This site asks a binder to reconcile charge with packing. Its helices and strands mix lysines and acidic side chains with small nonpolar patches, so covering the nonpolar surface means finding partners for the charged groups beside it. The target is an HTH hxlR-type domain-containing protein from unclassified Candidatus Gracilibacteria, possibly a single domain of it, and the binder is a nanobody (VHH). All structures and binding effects here are computed predictions, not measurements.

Target sequence: MKKPIKQEITEHEKEYCPFTQLIHFLSKKWIIIIIKSISDGCKSFSTIEKNLVGVNPRILSNRLKELQEMGFVKKKIISETPLKAIYCLTKKGESLSKHIDSISSWAKENMKK

Starting nanobody: EVQLVESGGGLVKPGGSLRLSCAASGFTVSDNPNFWFRQAPGKEREFVSAIYWRGGTSYADSVKGRFTISRDNAKNSLYLQMNSLRAEDTAVYYCVTDDYSDPDGPEYWGQGTLVTVSS

This is the structural model for those sequences.
């Protein structure tokens, strides 16, 4: 009973509610950590990979693609020979990152560990 | 419309210093990542330095410790302080920003300012 009701509400809210859509996306493994990893500056794939201990490179590539598709991240070519790219927060991504920082700060103050 | 105008290039002897300026209009320098690129004659454009949303910076290995990127939000300007200049630093230097409100948006480049390092 609980799981079907919870899943039904989540799927319905995801279709009609931008907040629920965003929370579902941010719940994917690595998404929030990637945003935080590049919030202080654009990073290469290899630098992001090093910061995300244990990440599978194929999964990281998929997450960066999803972040680009959602409009939170932009890829910039900084060298052609050899080919080098960096990943940057967009204006929307930077705005989201500041909200994530606010929640993180709230959690530090209000959630005991 | 976005505009970037570089200045401060010139002829300098090895070991000398120059400060490049980039006057920006049509966007706010603190609201975008901003970059310096350079292009030597017959070579590809190469990354030199960046300053990011929150003031973090990065540098190409070839210029670390010699070059410093900065910005002045009140003047809406970007700067590159170049010290201990070498012949290899001879290039046209470009101020660059992207349209970061659109992930598929264009890059914006200034006209460039020539830096020549020669004995």
């Amino acid at each position: 009973m609980k799981k079907p009701i919870k899943q039904e509400i989540t799927e319905h809210e995801k279709e009609y509610c931008p907040f629920t859509q965003l929370i579902h996306f941010l719940s994917k493994k690595w998404i929030i950590i990637i945003i935080k990893s590049i919030s202080d500056g654009c990073k290469s794939f290899s630098t992001i990979e090093k910061n995300l201990v244990g990440v599978n490179p194929r999964i990281l590539s998929n997450r960066l693609k999803e972040l680009q598709e959602m409009g939170f991240v932009k890829k910039k070519i900084i060298s052609e020979t050899p080919l080098k790219a960096i990943y940057c927060l967009t204006k929307k991504g930077e705005s989201l990152s500041k909200h994530i920082d606010s929640i993180s700060s709230w959690a530090k103050e209000n959630m005991k560990k | 419309e976005v505009q970037l105008v570089e200045s401060g290039g010139g002829l300098v002897k090895p070991g000398g210093s120059l400060r490049l300026s980039c006057a920006a209009s049509g966007f706010t320098v603190s609201d975008n990542p901003n970059f310096w690129f350079r292009q030597a004659p017959g070579k590809e454009r190469e990354f030199v330095s960046a300053i990011y949303w929150r003031g973090g910076t990065s540098y190409a290995d070839s210029v670390k410790g010699r070059f410093t990127i900065s910005r002045d939000n009140a003047k809406n300007s970007l700067y590159l302080q170049m010290n201990s200049l070498r012949a290899e630093d001879t290039a046209v230097y470009y101020c660059v920003t992207d349209d970061y409100s659109d992930p598929d948006g264009p890059e914006y480049w200034g006209q460039g300012t020539l830096v020549t390092v020669s004995s």

Numbering runs sequentially along each chain and follows no antibody scheme. Residues belong to the binder unless marked as the target's. Each step alters the running best, initially the starting nanobody.

## Step 1: P33Y+R54K+G105Y

R54 in CDR2 forms salt bridges with target E94 and D101, hydrogen-bonds to target S97 and rests against target S39. The backbone of G105 in CDR3 hydrogen-bonds to target K74, while P33 in CDR1 has no lasting contact. Here the changes sharply lower predicted binding and are dropped. No reliable complex emerges, and any of the three could be responsible.

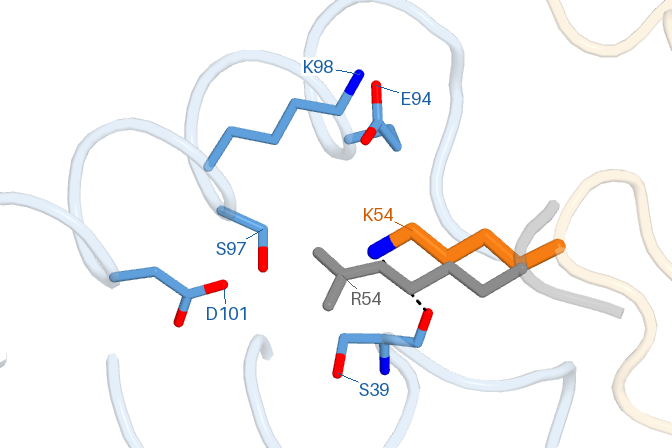
R54K is shown with target S39, E94, S97 and D101, with the old side chain gray, the new one orange and target residues blue. Here and below, any dashes link polar atoms that lie close in one sampled model; the discussion ignores those that don't recur across predictions.

## Step 2: Y52N+S101T+P103V

Y52 in CDR2 lies against target G41 and C42. In CDR3, S101 grazes target K91, and P103 skims the surface around target G71. Compared with the running best, this variant gives tighter predicted binding and replaces it. N52 hydrogen-bonds to the backbone of target S39, V103 settles on target G71, and T101 stays peripheral. Either new contact may help, as may added packing by F35, F47 and R54.

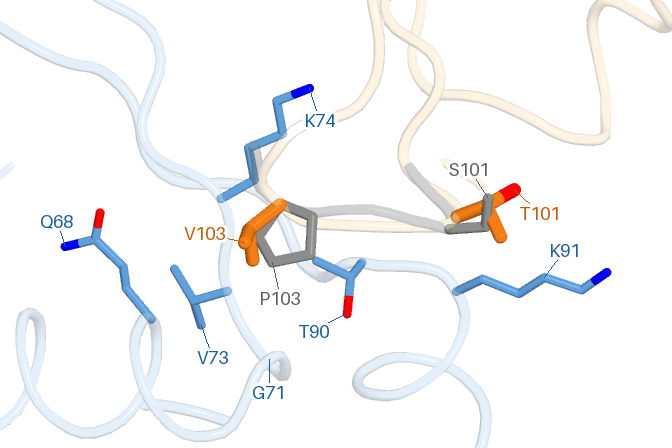
P103V and S101T appear beside target Q68, G71, K74 and K91.

## Step 3: N52Y+R54K+T101S

N52 bonds to the backbone of target S39, R54 pairs with target E94 and D101, and T101 brushes target K91. The changes appear to impair modelled binding severely, leaving no dependable structure, and are discarded. Two merely restore starting residues, which casts suspicion on R54K. Lysine keeps the charge but lacks arginine's broad array of hydrogen-bond donors.

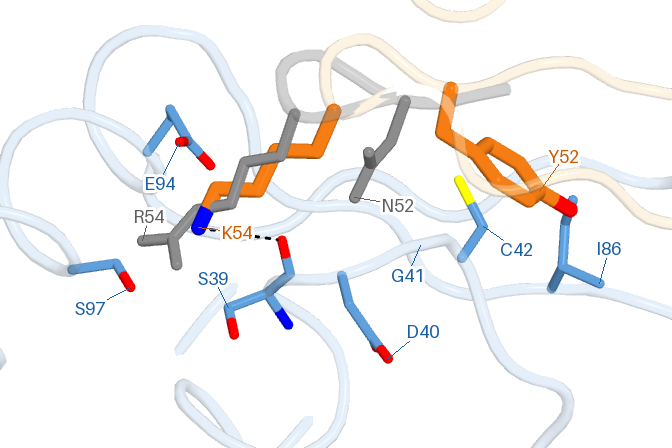
R54K and N52Y are drawn with target S39, G41, C42, E94 and S97.

## Step 4: R54N+Y100P+D102I

R54 holds the target's acidic pair. Y100 in CDR3 lies on target K74, C88 and T90 and shares a backbone hydrogen bond with target K91, while D102 grazes target K74. Here predicted binding falls steeply, and the running best stands. The binder cannot be placed reliably, but asparagine removes a charge and proline may distort the backbone pairing.

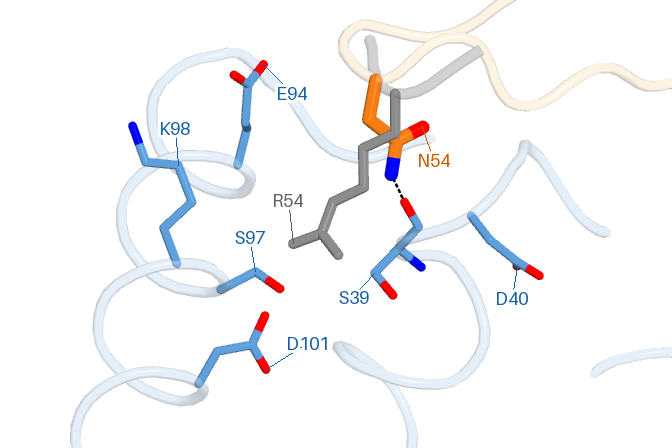
R54N is shown near target S39, E94, S97 and D101.

## Step 5: N52Y+W53R

In CDR2, N52 bonds to the backbone of target S39, and W53 covers target T90, K91 and E94. Against the running best, the pair produces much looser predicted binding and is dropped. Y52 returns to target G41 and C42, while R53 bonds to the backbone of target L89 and forms a salt bridge with target E94. These polar links probably fail to repay the lost indole packing.

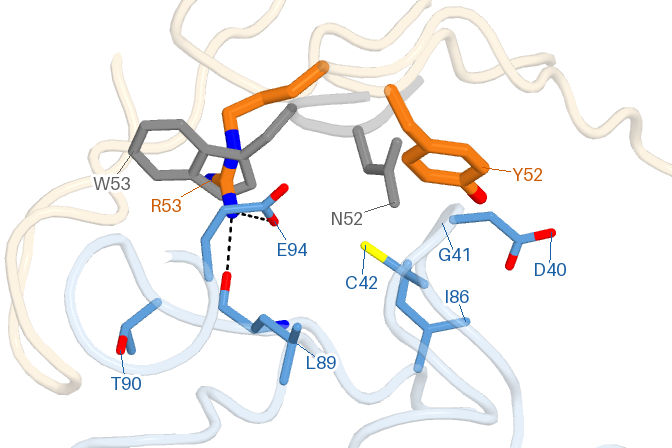
W53R and N52Y appear with target G41, C42, L89, T90 and E94.

## Step 6: F35Y+G56N+G105E

F35 in CDR1 presses on target K76 and C88, G56 in CDR2 skirts target D40 and G41, and G105 bonds to target K74. The set appears to weaken modelled binding greatly and is not kept. With no trustworthy complex, crowding where the glycines gain side chains is only one possible cause.

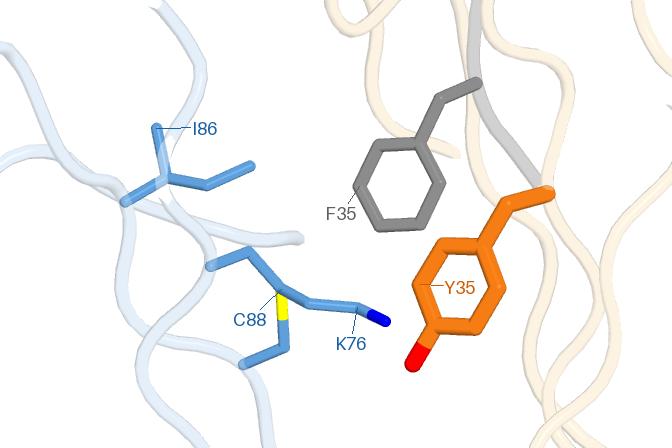
F35Y is drawn beside target K76, I86 and C88.

## Step 7: W53A+R54H+Y100Q

W53 and R54 meet the target around E94, and Y100 covers target K74, C88 and T90. Here the changes cut predicted binding drastically and are discarded. No clear binding mode remains, plausibly because two large rings and a dependable positive charge go at once.

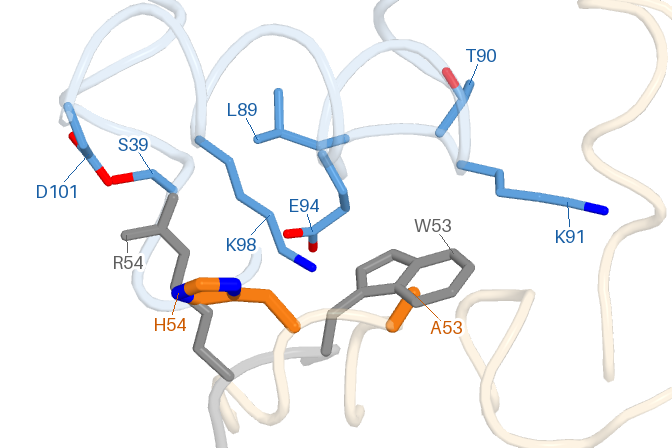
R54H and W53A are shown with target T90, K91, E94 and D101.

## Step 8: W53R+V103P+E107D

W53 lies across target T90, K91 and E94, V103 touches target G71, and E107 in CDR3 pairs with target K76. Relative to the running best, which stays, predicted binding is far looser, and the binder's placement is uncertain. Losing the indole may contribute, and the shorter aspartate may struggle to reach target K76.

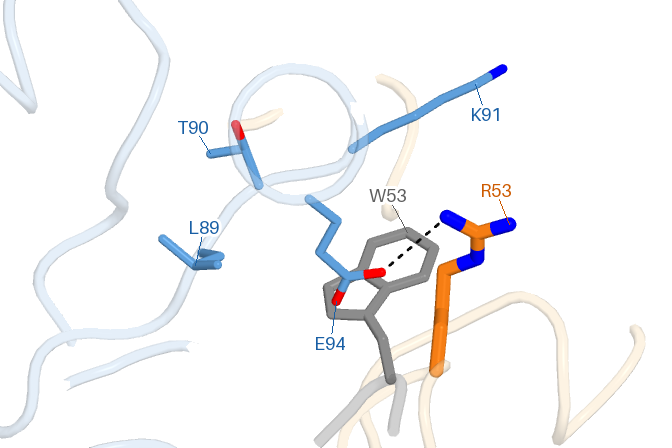
W53R appears among target L89, T90, K91 and E94.

## Step 9: F35L+Y100L+G105D

F35 and Y100 both touch target C88 and lie along target K76 and K74 respectively, while G105 bonds to target K74. The changes appear to damage modelled binding badly, yield no convincing complex and are dropped. Leucine may cover the lysines' hydrocarbon stems less well than a flat ring, though G105D could also be at fault.

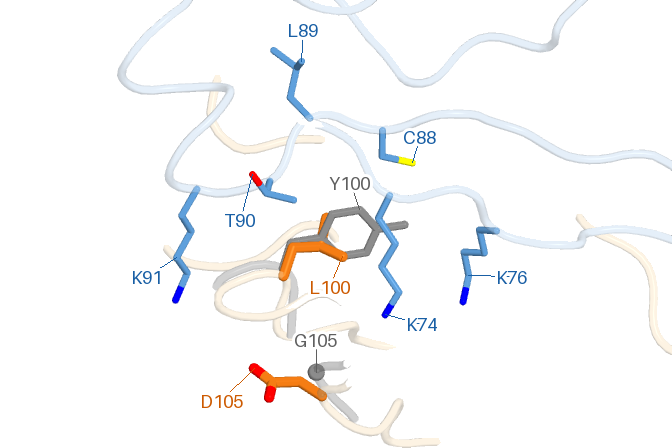
Y100L and G105D are drawn with target K74, K76, C88 and K91.

## Step 10: N52Y+W53R+Y100F

N52 bonds to target S39, W53 covers target T90, K91 and E94, and Y100 lies on target K74, C88 and T90. Here predicted binding drops heavily, and the running best holds. F100 keeps the backbone bond and the packing on target K74 and C88. Y52 meets target G41 and C42, and R53 pairs with target E94. The two changes shared with step 5 probably account for the loss.

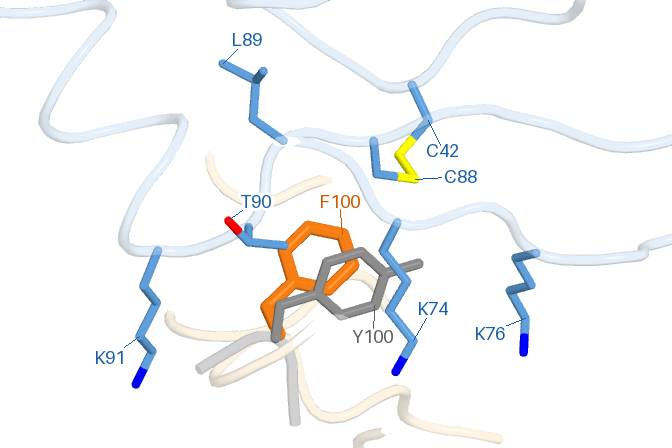
Y100F is shown beside target K74, C88, T90 and K91.

## Step 11: F35Q+Y100L+V103D

F35 and Y100 cover the target's strands around C88, and V103 rests on target G71. Compared with the running best, the variant gives much weaker predicted binding and is set aside. No reliable structure shows why, but trading two rings and a valine for less bulky or more polar groups probably costs packing.

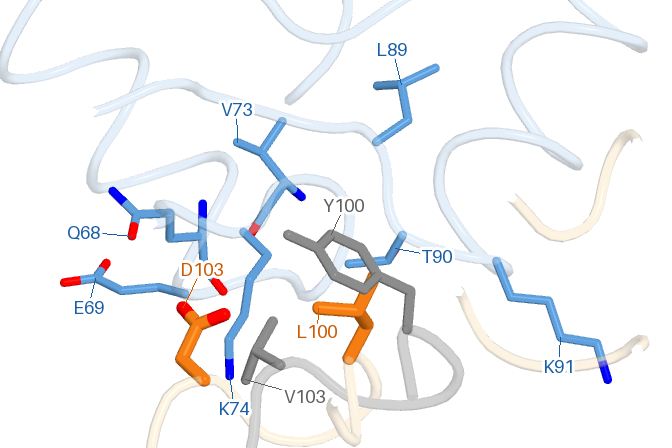
Y100L and V103D appear with target Q68, K74, T90 and K91.

## Step 12: N34M+V103H

N34 in CDR1 has no persistent target contact, and V103 sits against target G71. The pair appears to improve modelled binding, and both changes are carried forward. H103 leans on target Q68 and hydrogen-bonds to its backbone, while D98 gains packing on target K74. Histidine's polar ring may suit this edge of the site. M34 makes no lasting contact, so the interface does not explain any contribution from it.

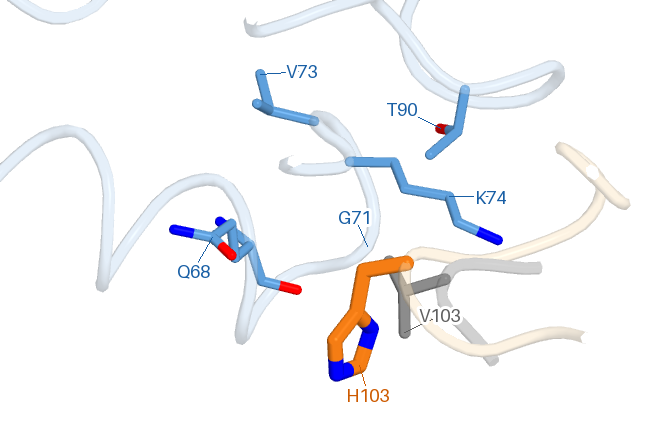
V103H is drawn near target Q68, G71 and K74.

## Step 13: N52Y+Y100W+D102T

N52 bonds to target S39 and now touches target G41. Y100 lies on target K74, C88 and T90, and D102 makes only glancing contact. Here the changes raise predicted binding, giving a new running best.

Y52 hydrogen-bonds to the backbones of target I38 and L89 and fits against target S39 through C42 and C88. W100 keeps its hold on target K74, C88 and the K91 backbone, and T102 stays marginal. The fuller seating of Y52 may outweigh packing lost by P33, F35 and F47. Tyrosine lacks these bonds in earlier variants, so its fit seems to depend on its neighbours.

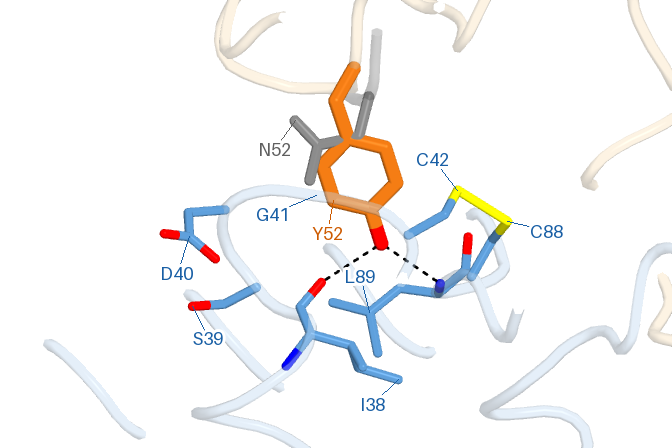
N52Y is shown with target I38, S39, G41, C42, C88 and L89.

## Step 14: Y52Q+R54K+D98S

Y52 links target I38 and L89, R54 pairs with target E94 and D101, and D98 in CDR3 pairs with target K74 and K76. Set against the running best, the variant produces far looser predicted binding and is dropped. No credible complex results. Suspicion again falls on R54K, although losing a ring or an acid could matter as much.

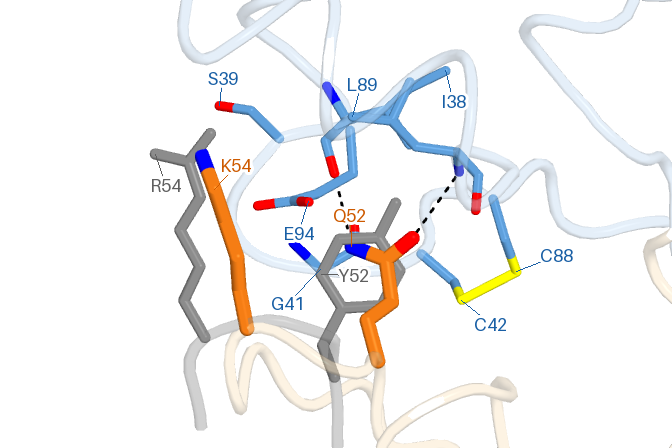
Y52Q and R54K appear beside target I38, S39, C42, L89 and E94.

## Step 15: W53R+W100F+H103V

W53 covers target L89 through K91 and E94 and bonds to the backbone of target L89. W100 lies on target K74 and C88, and H103 holds target Q68. The changes appear to impair modelled binding greatly and are not kept. R53 retains the backbone bond and pairs with target E94, but covers less surface. F100 sits much as W100 does, and V103 contacts target G71 instead of Q68. Y52 also loses target I38, S39 and D40, suggesting a wider disturbance of CDR2.

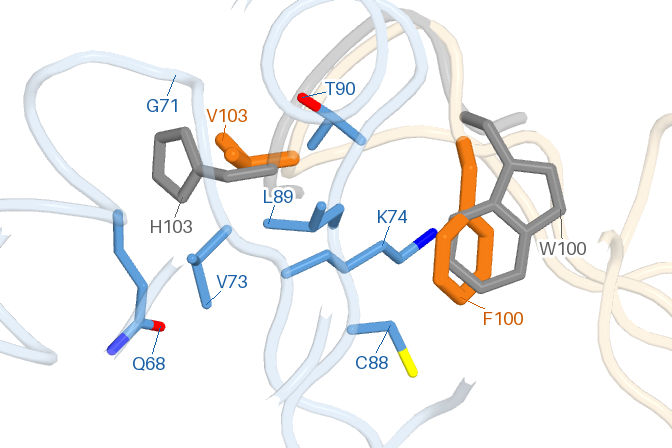
W100F and H103V are drawn with target Q68, G71, K74 and C88.

## Step 16: W53R+H103V

W53 spans target L89 through K91 and E94, and H103 bonds to target Q68. Here the pair lowers predicted binding steeply, and the running best stands. R53 engages only target E94, V103 rests on target G71, and Y52 sheds the same contacts as in step 15. A large loss therefore does not require W100F. W53R is the likelier cause, since an earlier running best carries V103.

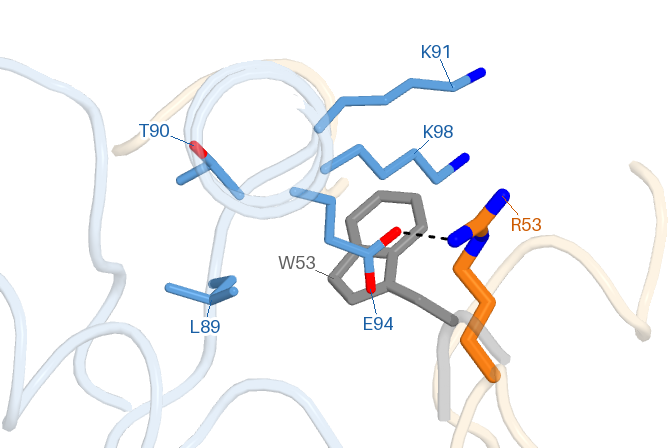
W53R is shown with target L89, T90, K91 and E94.

## What the target wants

The best design overall comes from step 13 and is predicted to bind far better than the start. Its net changes are N34M+Y100W+S101T+D102T+P103H.

Final sequence: EVQLVESGGGLVKPGGSLRLSCAASGFTVSDNPMFWFRQAPGKEREFVSAIYWRGGTSYADSVKGRFTISRDNAKNSLYLQMNSLRAEDTAVYYCVTDDWTTHDGPEYWGQGTLVTVSS

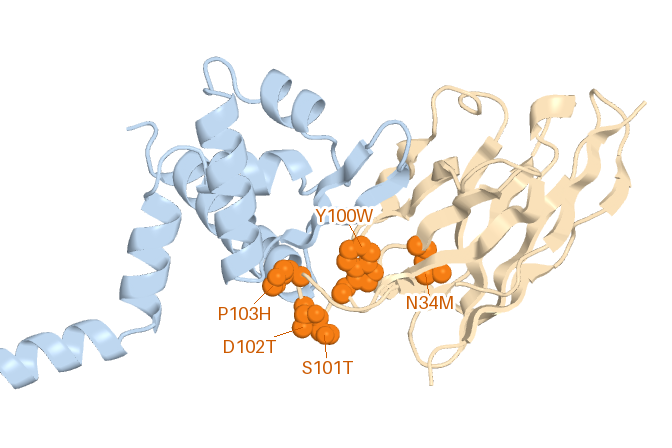
The whole final complex shows the target in pale blue and the binder in pale orange, with side chains that differ from the start as orange spheres.

The predictions favor a CDR2 that combines aromatic packing with a far-reaching positive charge. W53 covers the surface around target K91, and R54 spans target E94, S97 and D101. Every variant replacing either fares much worse, although neither is changed alone. Position 52 accepts asparagine or tyrosine depending on context, and both can bond to the target's backbone.

Along the target's strands, the models favor rings beside acids. F35, framework residues F37 and F47, and a tryptophan or tyrosine at 100 together cover target K74, K76, I78, I86 and C88, while D98 and E107 balance the lysines. At the edges, H103 bonds to target Q68 and framework E44 to target E80 and T81.

The predictions argue against lysine at 54, arginine at 53, nonaromatic residues at 35 or 100, and bulky or acidic replacements for G105. Each warning rests on combined changes, and the evidence is most consistent for keeping W53 and R54.